Mutating an antibody against a Streptomyces thioredoxin family protein

The starting design is an antibody Fv, a pair of heavy and light variable domains, that sits against a helical face of a Streptomyces thioredoxin family protein and the neighboring strands.

Target sequence: MKYASAVIEVNSVEQFSELLDTEPRLIVMFTATWCGPCRAIKPEFDRQSMEHGTVTFASVDIDRTPELARQFRIRQVPTFFAIVDGEQHDNFSGANWQRLDDMVHYLASH

Starting design: VH: EVQLQQSGAELVRPGALVKLSCKASGFNIRGYNIHWVKQRPEQGLEWIGRIYTLINYAIYDPKFQGKASITADTSSNTAYLQLSSLTSEDTAVYYCAREIRIGRLTALGYWGQGTSVTVSS VL: DIQMTQSPASLSVSVGETVTITCRASENINNELAWYQQKQGKSPQLLVYAASNLADGVPSRFSGSGSGTQYSLKINSLQSEDFGNYYCQHYVTLYPWTFGGGTKLEIK

The structures and binding effects described here, however plausible, are computed predictions and have not been measured. Numbering runs sequentially along each chain, rather than following an antibody scheme.

Heavy L54 and I55, in CDR-H2, rest on a hydrophobic patch that includes target L20 and F72, while heavy Y52 and Y57 lie along the helix bearing target S17. Heavy R50 forms a salt bridge with target D21, and heavy R30 and R101 reach target Q88 and D85, respectively. Each candidate is compared with the reference, the best design so far.

1. R to Y at heavy position 101: keep or toss? Toss; predicted binding is far worse. This CDR-H3 arginine lies against target D85 and hydrogen bonds to its backbone, but the tyrosine variant has no reliable pose. A rigid, neutral ring probably cannot replace a flexible, positive side chain beside this acidic loop.

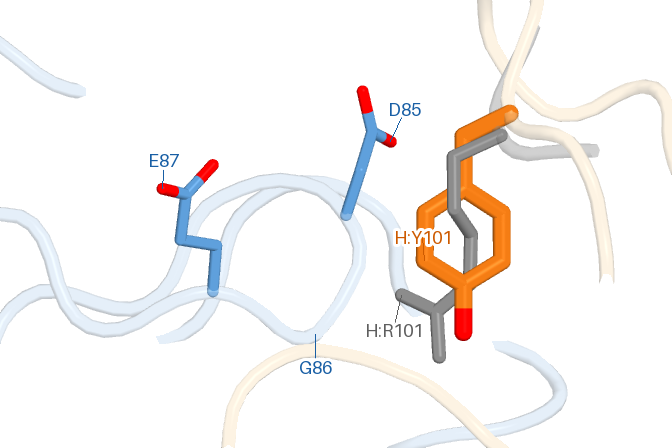
Heavy R to Y at 101, overlaid on the reference pose near target D85, G86 and E87, with the old side chain gray, the new one orange and the target blue. Throughout, dashed lines are the polar contacts of just the one model drawn; the description keeps to bonds found in a majority of the models.

2. Is the effect of Y to N at heavy position 57, with R to K at heavy position 101, positive, negative or null? Strongly negative, by prediction. Heavy Y57 covers target V13, E14 and S17, and asparagine offers much less surface. Lysine keeps the charge near target D85 but lacks arginine's broad hydrogen-bonding tip. The complex becomes uncertain, and either mutation could be responsible.

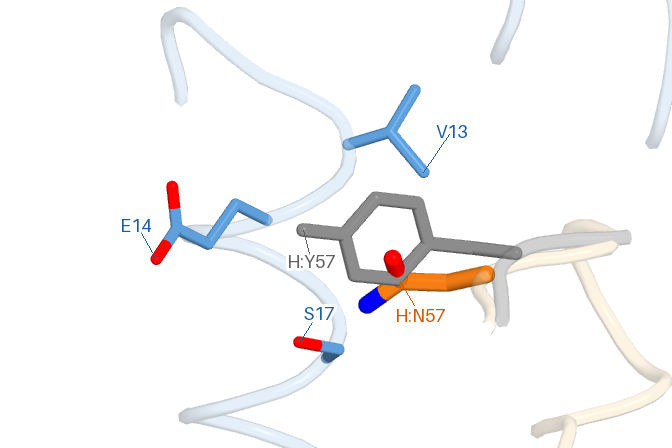
Heavy Y to N at 57, overlaid on the reference pose near target V13, E14 and S17.

3. Would L to I at heavy position 54 make the binder better? Probably not; it looks far worse in the model. The leucine nestles against target L20, F72 and I83, whereas the isoleucine variant finds no convincing placement. Isoleucine is just as large and hydrophobic but branches closer to the backbone, which suggests that shape matters here.

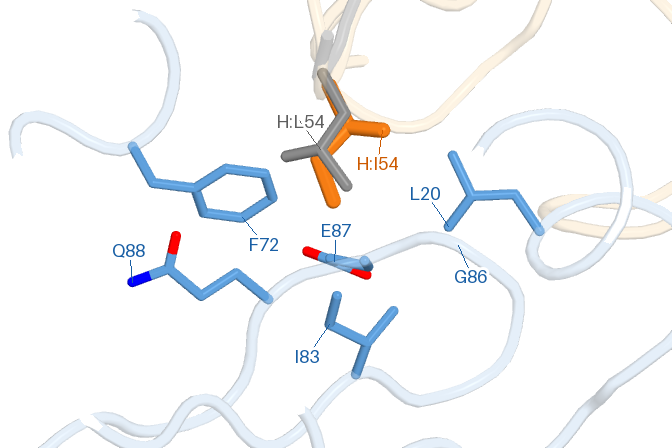
Heavy L to I at 54, with target L20, F72, I83 and Q88.

4. Could you tell me whether Y to S at heavy position 52, with R to Q at heavy position 101, improves affinity? No, predicted affinity drops sharply. Heavy Y52 leans on target S17 and D21 and hydrogen bonds to D21, a long reach for serine. Glutamine removes the positive charge beside target D85. No dependable pose remains, and the two effects cannot be separated.

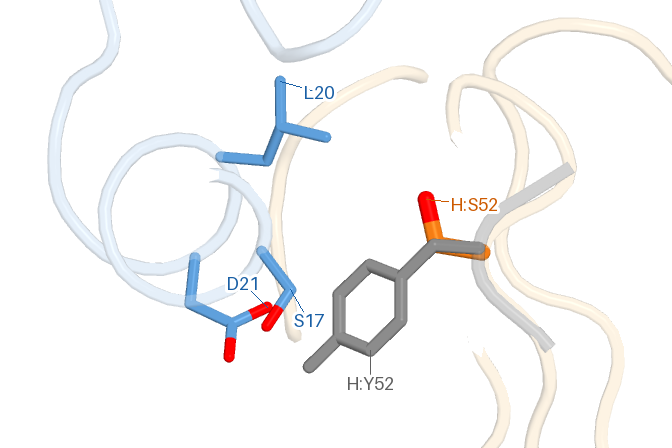
Heavy Y to S at 52, overlaid on the reference pose near target S17, L20 and D21.

5. G to S at heavy position 103, plus T to S at light position 93: keep or toss? Toss; modelled binding falls a long way. Heavy G103 only grazes target D85, and light T93 rests against target D21. The new contacts cannot be trusted. Glycine may permit a loop shape that serine resists, but this pair does not isolate that idea.

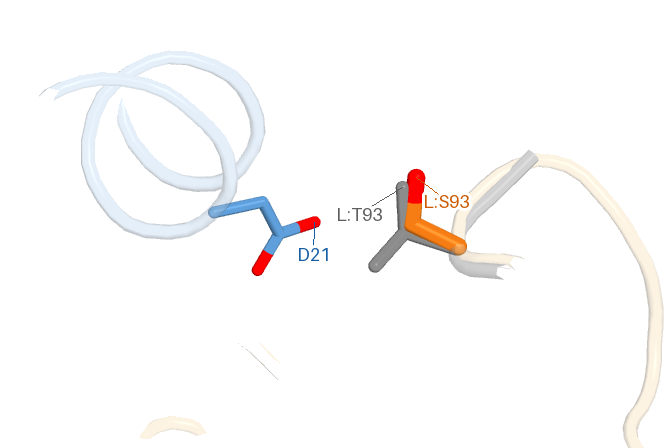
Light T to S at 93, with target D21.

6. What effect do Y to F at heavy position 52 and Y to E at heavy position 57 have on affinity? A large negative one is predicted. Phenylalanine lacks the hydroxyl for bonding to target D21, while glutamate replaces a ring with negative charge near target E14. Either could explain why the model no longer settles on a pose.

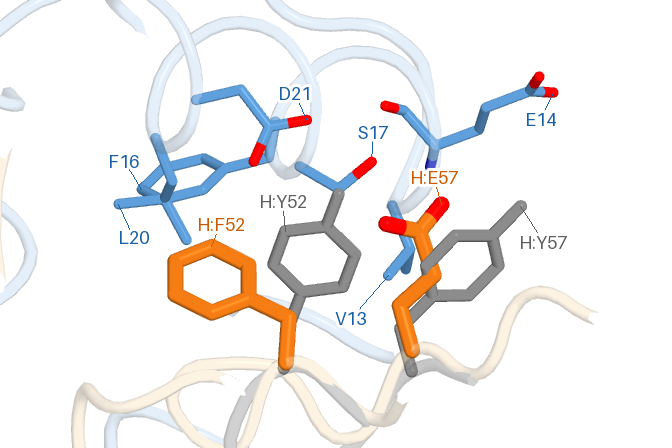
Heavy Y to F at 52 and Y to E at 57, overlaid on the reference pose near target V13, E14, S17 and D21.

7. Would R to S at heavy position 104 make the binder better? Probably not; the prediction is much worse. This arginine merely brushes target D21, T22 and D85, yet the serine variant cannot be placed with confidence. Such faint contacts hardly explain the loss. Longer-range attraction to the acidic surface, or support for CDR-H3, may be involved.

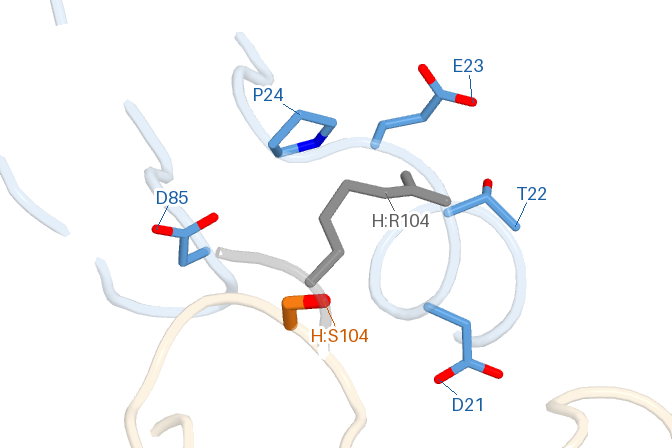
Heavy R to S at 104, overlaid on the reference pose near target D21, T22, E23, P24 and D85.

8. Can you say whether Y to D at heavy position 52 improves affinity? No, computed affinity drops steeply. The ring that meets target S17 and D21 gives way to a short acid, and the pose becomes unreliable. Lost packing and repulsion from target D21 are both plausible causes.

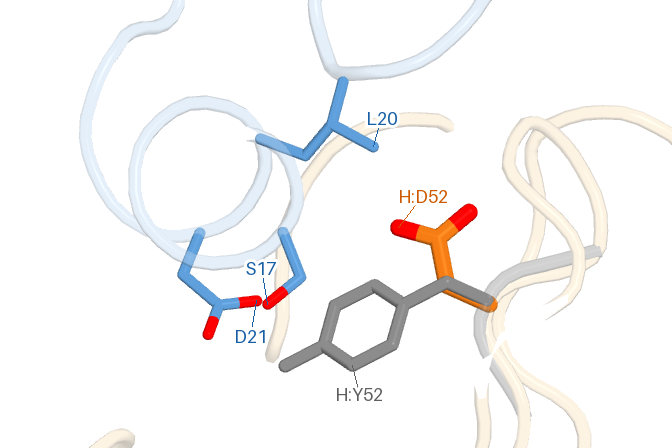
Heavy Y to D at 52, overlaid on the reference pose near target S17, L20 and D21.

9. L to Q at heavy position 54: keep or toss? Toss; binding is expected to be far weaker. Glutamine would bring a polar amide to target L20, F72 and I83, whose side chains offer it no hydrogen bonds. No clear pose emerges. Together with the isoleucine result, this suggests that both shape and hydrophobicity count.

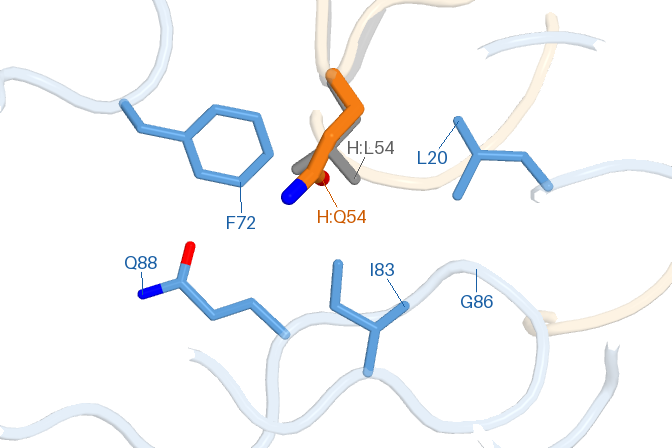
Heavy L to Q at 54, overlaid on the reference pose near target L20, F72 and I83.

10. Is the effect of R to N at heavy position 101 positive, negative or null? Negative, and heavily so in the prediction. Asparagine can donate hydrogen bonds, but it is neutral and probably too short to reach the backbone of target D85 as arginine does. As with tyrosine, the complex is left unresolved.

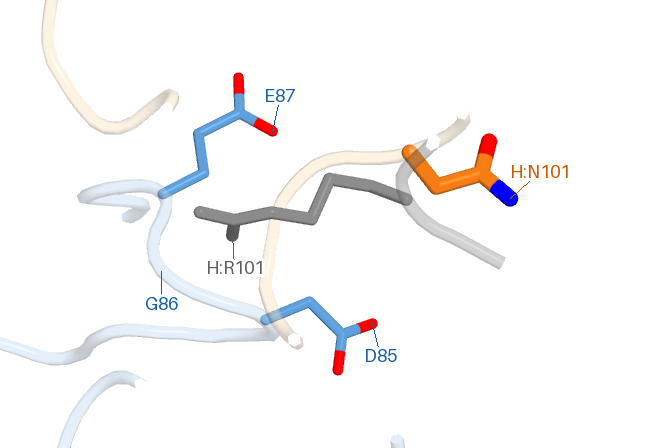
Heavy R to N at 101, overlaid on the reference pose near target D85, G86 and E87.

11. Would L to Y at heavy position 54 make the binder better? Probably not; it models far worse. Tyrosine may crowd the space that leucine fills between target L20, F72 and I83, though there is no trustworthy pose to confirm a clash. A similar-sized, a polar and a larger replacement have now each fared badly alone.

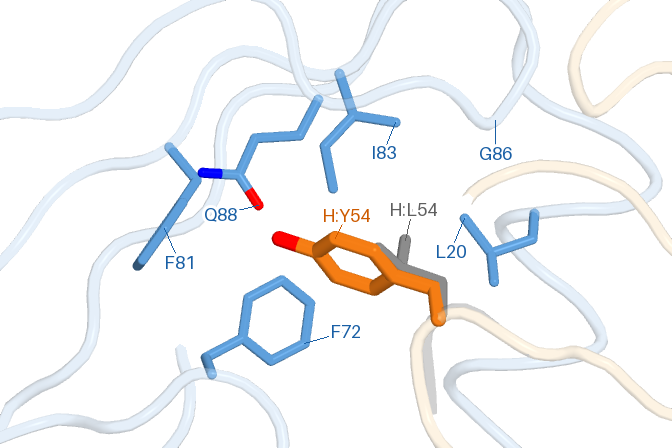
Heavy L to Y at 54, overlaid on the reference pose near target L20, F72, F81 and I83.

12. Could you tell me whether Y to Q at heavy position 57, with R to S at heavy position 104, improves affinity? No, predicted affinity is far lower. The ring over target V13, E14 and S17 goes, as does the charge near target D21 and D85, and the pose is uncertain. Since the serine mutation already does badly alone, this says little about the glutamine.

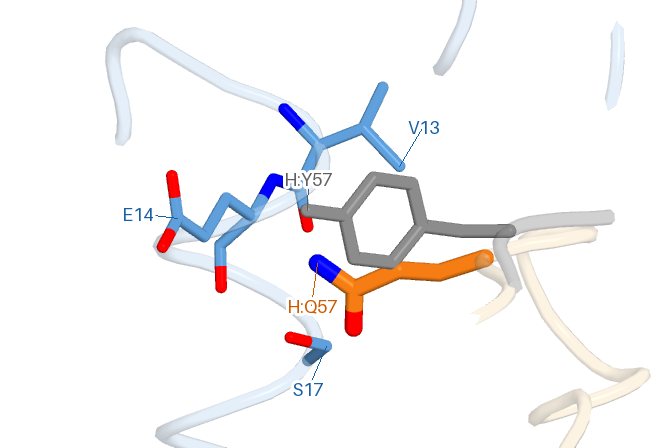
Heavy Y to Q at 57, overlaid on the reference pose near target V13, E14 and S17.

13. T to S at heavy position 106: keep or toss? Keep; predicted binding improves, and this candidate becomes the reference. Neither residue makes lasting contact with the target. Elsewhere in the loop, however, heavy R101 gains hydrogen bonds to the backbone of target L20 and D21. Removing a methyl group may let CDR-H3 settle differently.

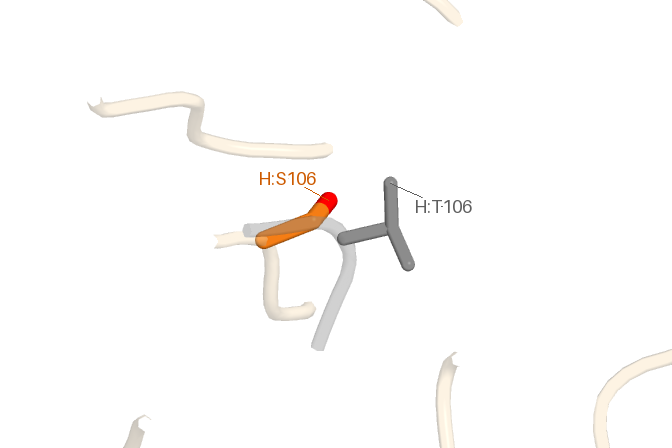
Heavy T to S at 106, with no target residue close enough to draw.

14. Is the effect of T to S at light position 93, with L to R at light position 94, positive, negative or null? Positive, by prediction, so both join the reference. Light T93 touches target D21 and T22, while serine retains only D21. Light L94 rests on target E18, while arginine has no consistent partner. These contacts do not explain the gain, though positive charge may suit the acidic helix. Neither mutation earns sole credit, but the serine from candidate 5 is evidently acceptable in this setting.

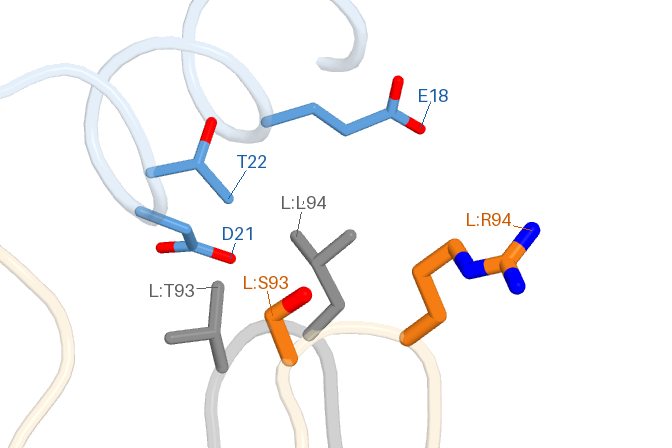
Light T to S at 93 and L to R at 94, with target E18, D21 and T22.

15. Would L to V at heavy position 54, with R to Q at heavy position 104, make the binder better? Probably not; it looks far worse computationally. In the reference, the leucine meets target L20 and F72, and the arginine lies against target P24. The variant has no credible pose. A shorter hydrophobic side chain and a lost charge could each contribute.

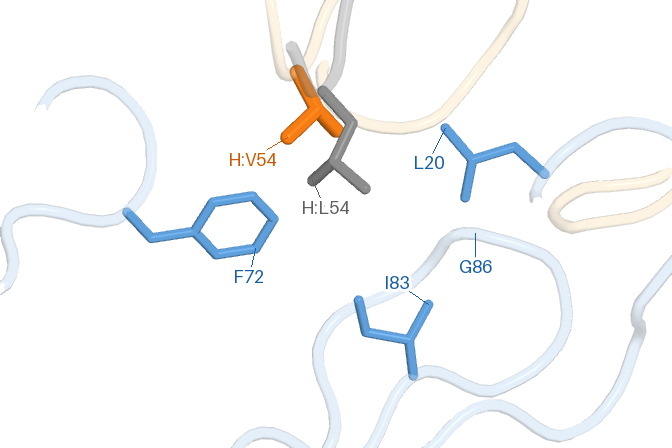
Heavy L to V at 54, overlaid on the reference pose near target L20, F72 and I83.

16. Can you say whether Y to N at heavy position 32 improves affinity? Yes, predicted affinity improves, and the mutation enters the reference. This CDR-H1 tyrosine has no regular contact with the target, whereas asparagine hydrogen bonds to target E87. The compact amide seems better placed to meet this strand, next to where heavy R30 holds target Q88.

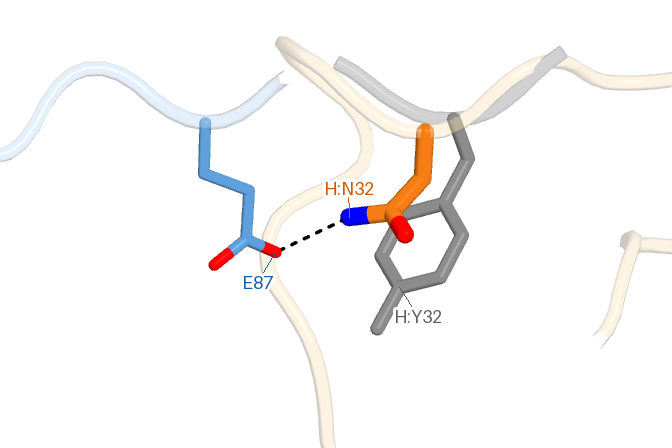
Heavy Y to N at 32, with target E87.

17. L to V at heavy position 54, plus G to D at heavy position 103: keep or toss? Toss; modelled binding is far worse. Valine still touches target L20 and F72 but loses I83. The glycine skims target P24 and D85, and aspartate skims only D85, bringing like charges together. The hydrogen bonds from heavy R30 to target Q88 and heavy N32 to target E87 also disappear. The strand edge seems to lose its hold, though either mutation could be the cause.

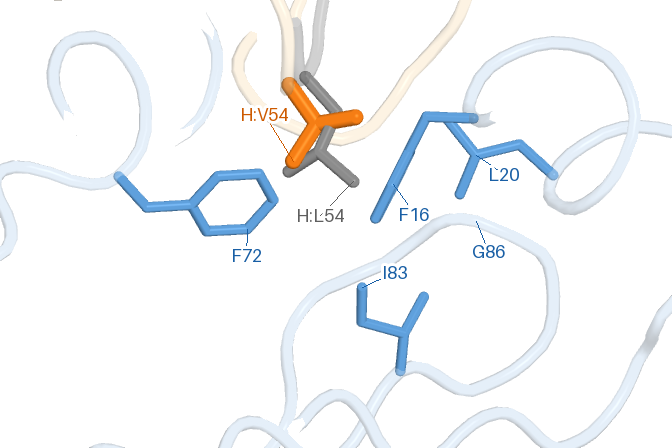
Heavy L to V at 54, with target F16, L20, F72 and I83.

The best design overall is candidate 16, predicted to bind far better than the start. It carries T to S at heavy 106, Y to N at heavy 32, T to S at light 93 and L to R at light 94.

Final design: VH: EVQLQQSGAELVRPGALVKLSCKASGFNIRGNNIHWVKQRPEQGLEWIGRIYTLINYAIYDPKFQGKASITADTSSNTAYLQLSSLTSEDTAVYYCAREIRIGRLSALGYWGQGTSVTVSS VL: DIQMTQSPASLSVSVGETVTITCRASENINNELAWYQQKQGKSPQLLVYAASNLADGVPSRFSGSGSGTQYSLKINSLQSEDFGNYYCQHYVSRYPWTFGGGTKLEIK

Its interface is modelled with confidence. Here light R94 does engage the target, hydrogen bonding to S17 and forming a salt bridge with D21. Light S93 also hydrogen bonds to target D21, and heavy L105 pairs with it backbone to backbone.

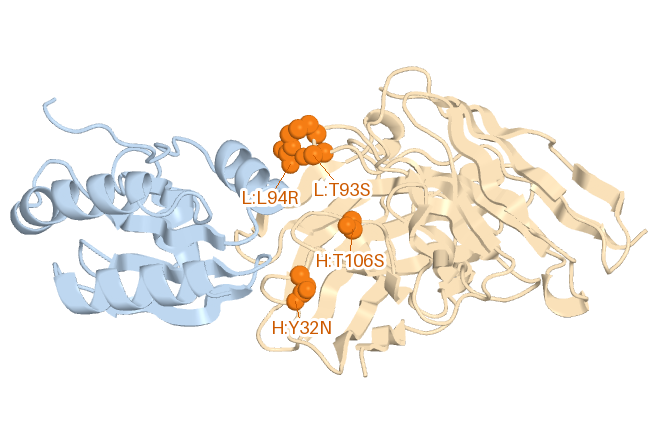
The whole final complex, with the target pale blue, the binder pale orange and side chains that differ from the start as orange spheres.

So what does this target want? The predictions favor a closely fitted hydrophobic center, with leucine at heavy 54 against target L20, F72 and I83. Heavy I55 covers the adjoining patch, including target V13, F16 and L68, although it is never mutated. Along the helix they favor tyrosine at heavy 52 and probably 57, where every replacement comes with a second mutation.

Around that center, the predictions favor positive charges and hydrogen bond donors: heavy R50 and Y52 and light S93 and R94 at target D21, heavy R101 at the backbone of target L20 and D85, and heavy N32 and R30 at target E87 and Q88. They also favor serine at heavy 106, away from the target. They argue against reshaping heavy L54, giving up heavy R101 or R104, or adding acids beside this acidic surface and, more tentatively, against replacing heavy G103.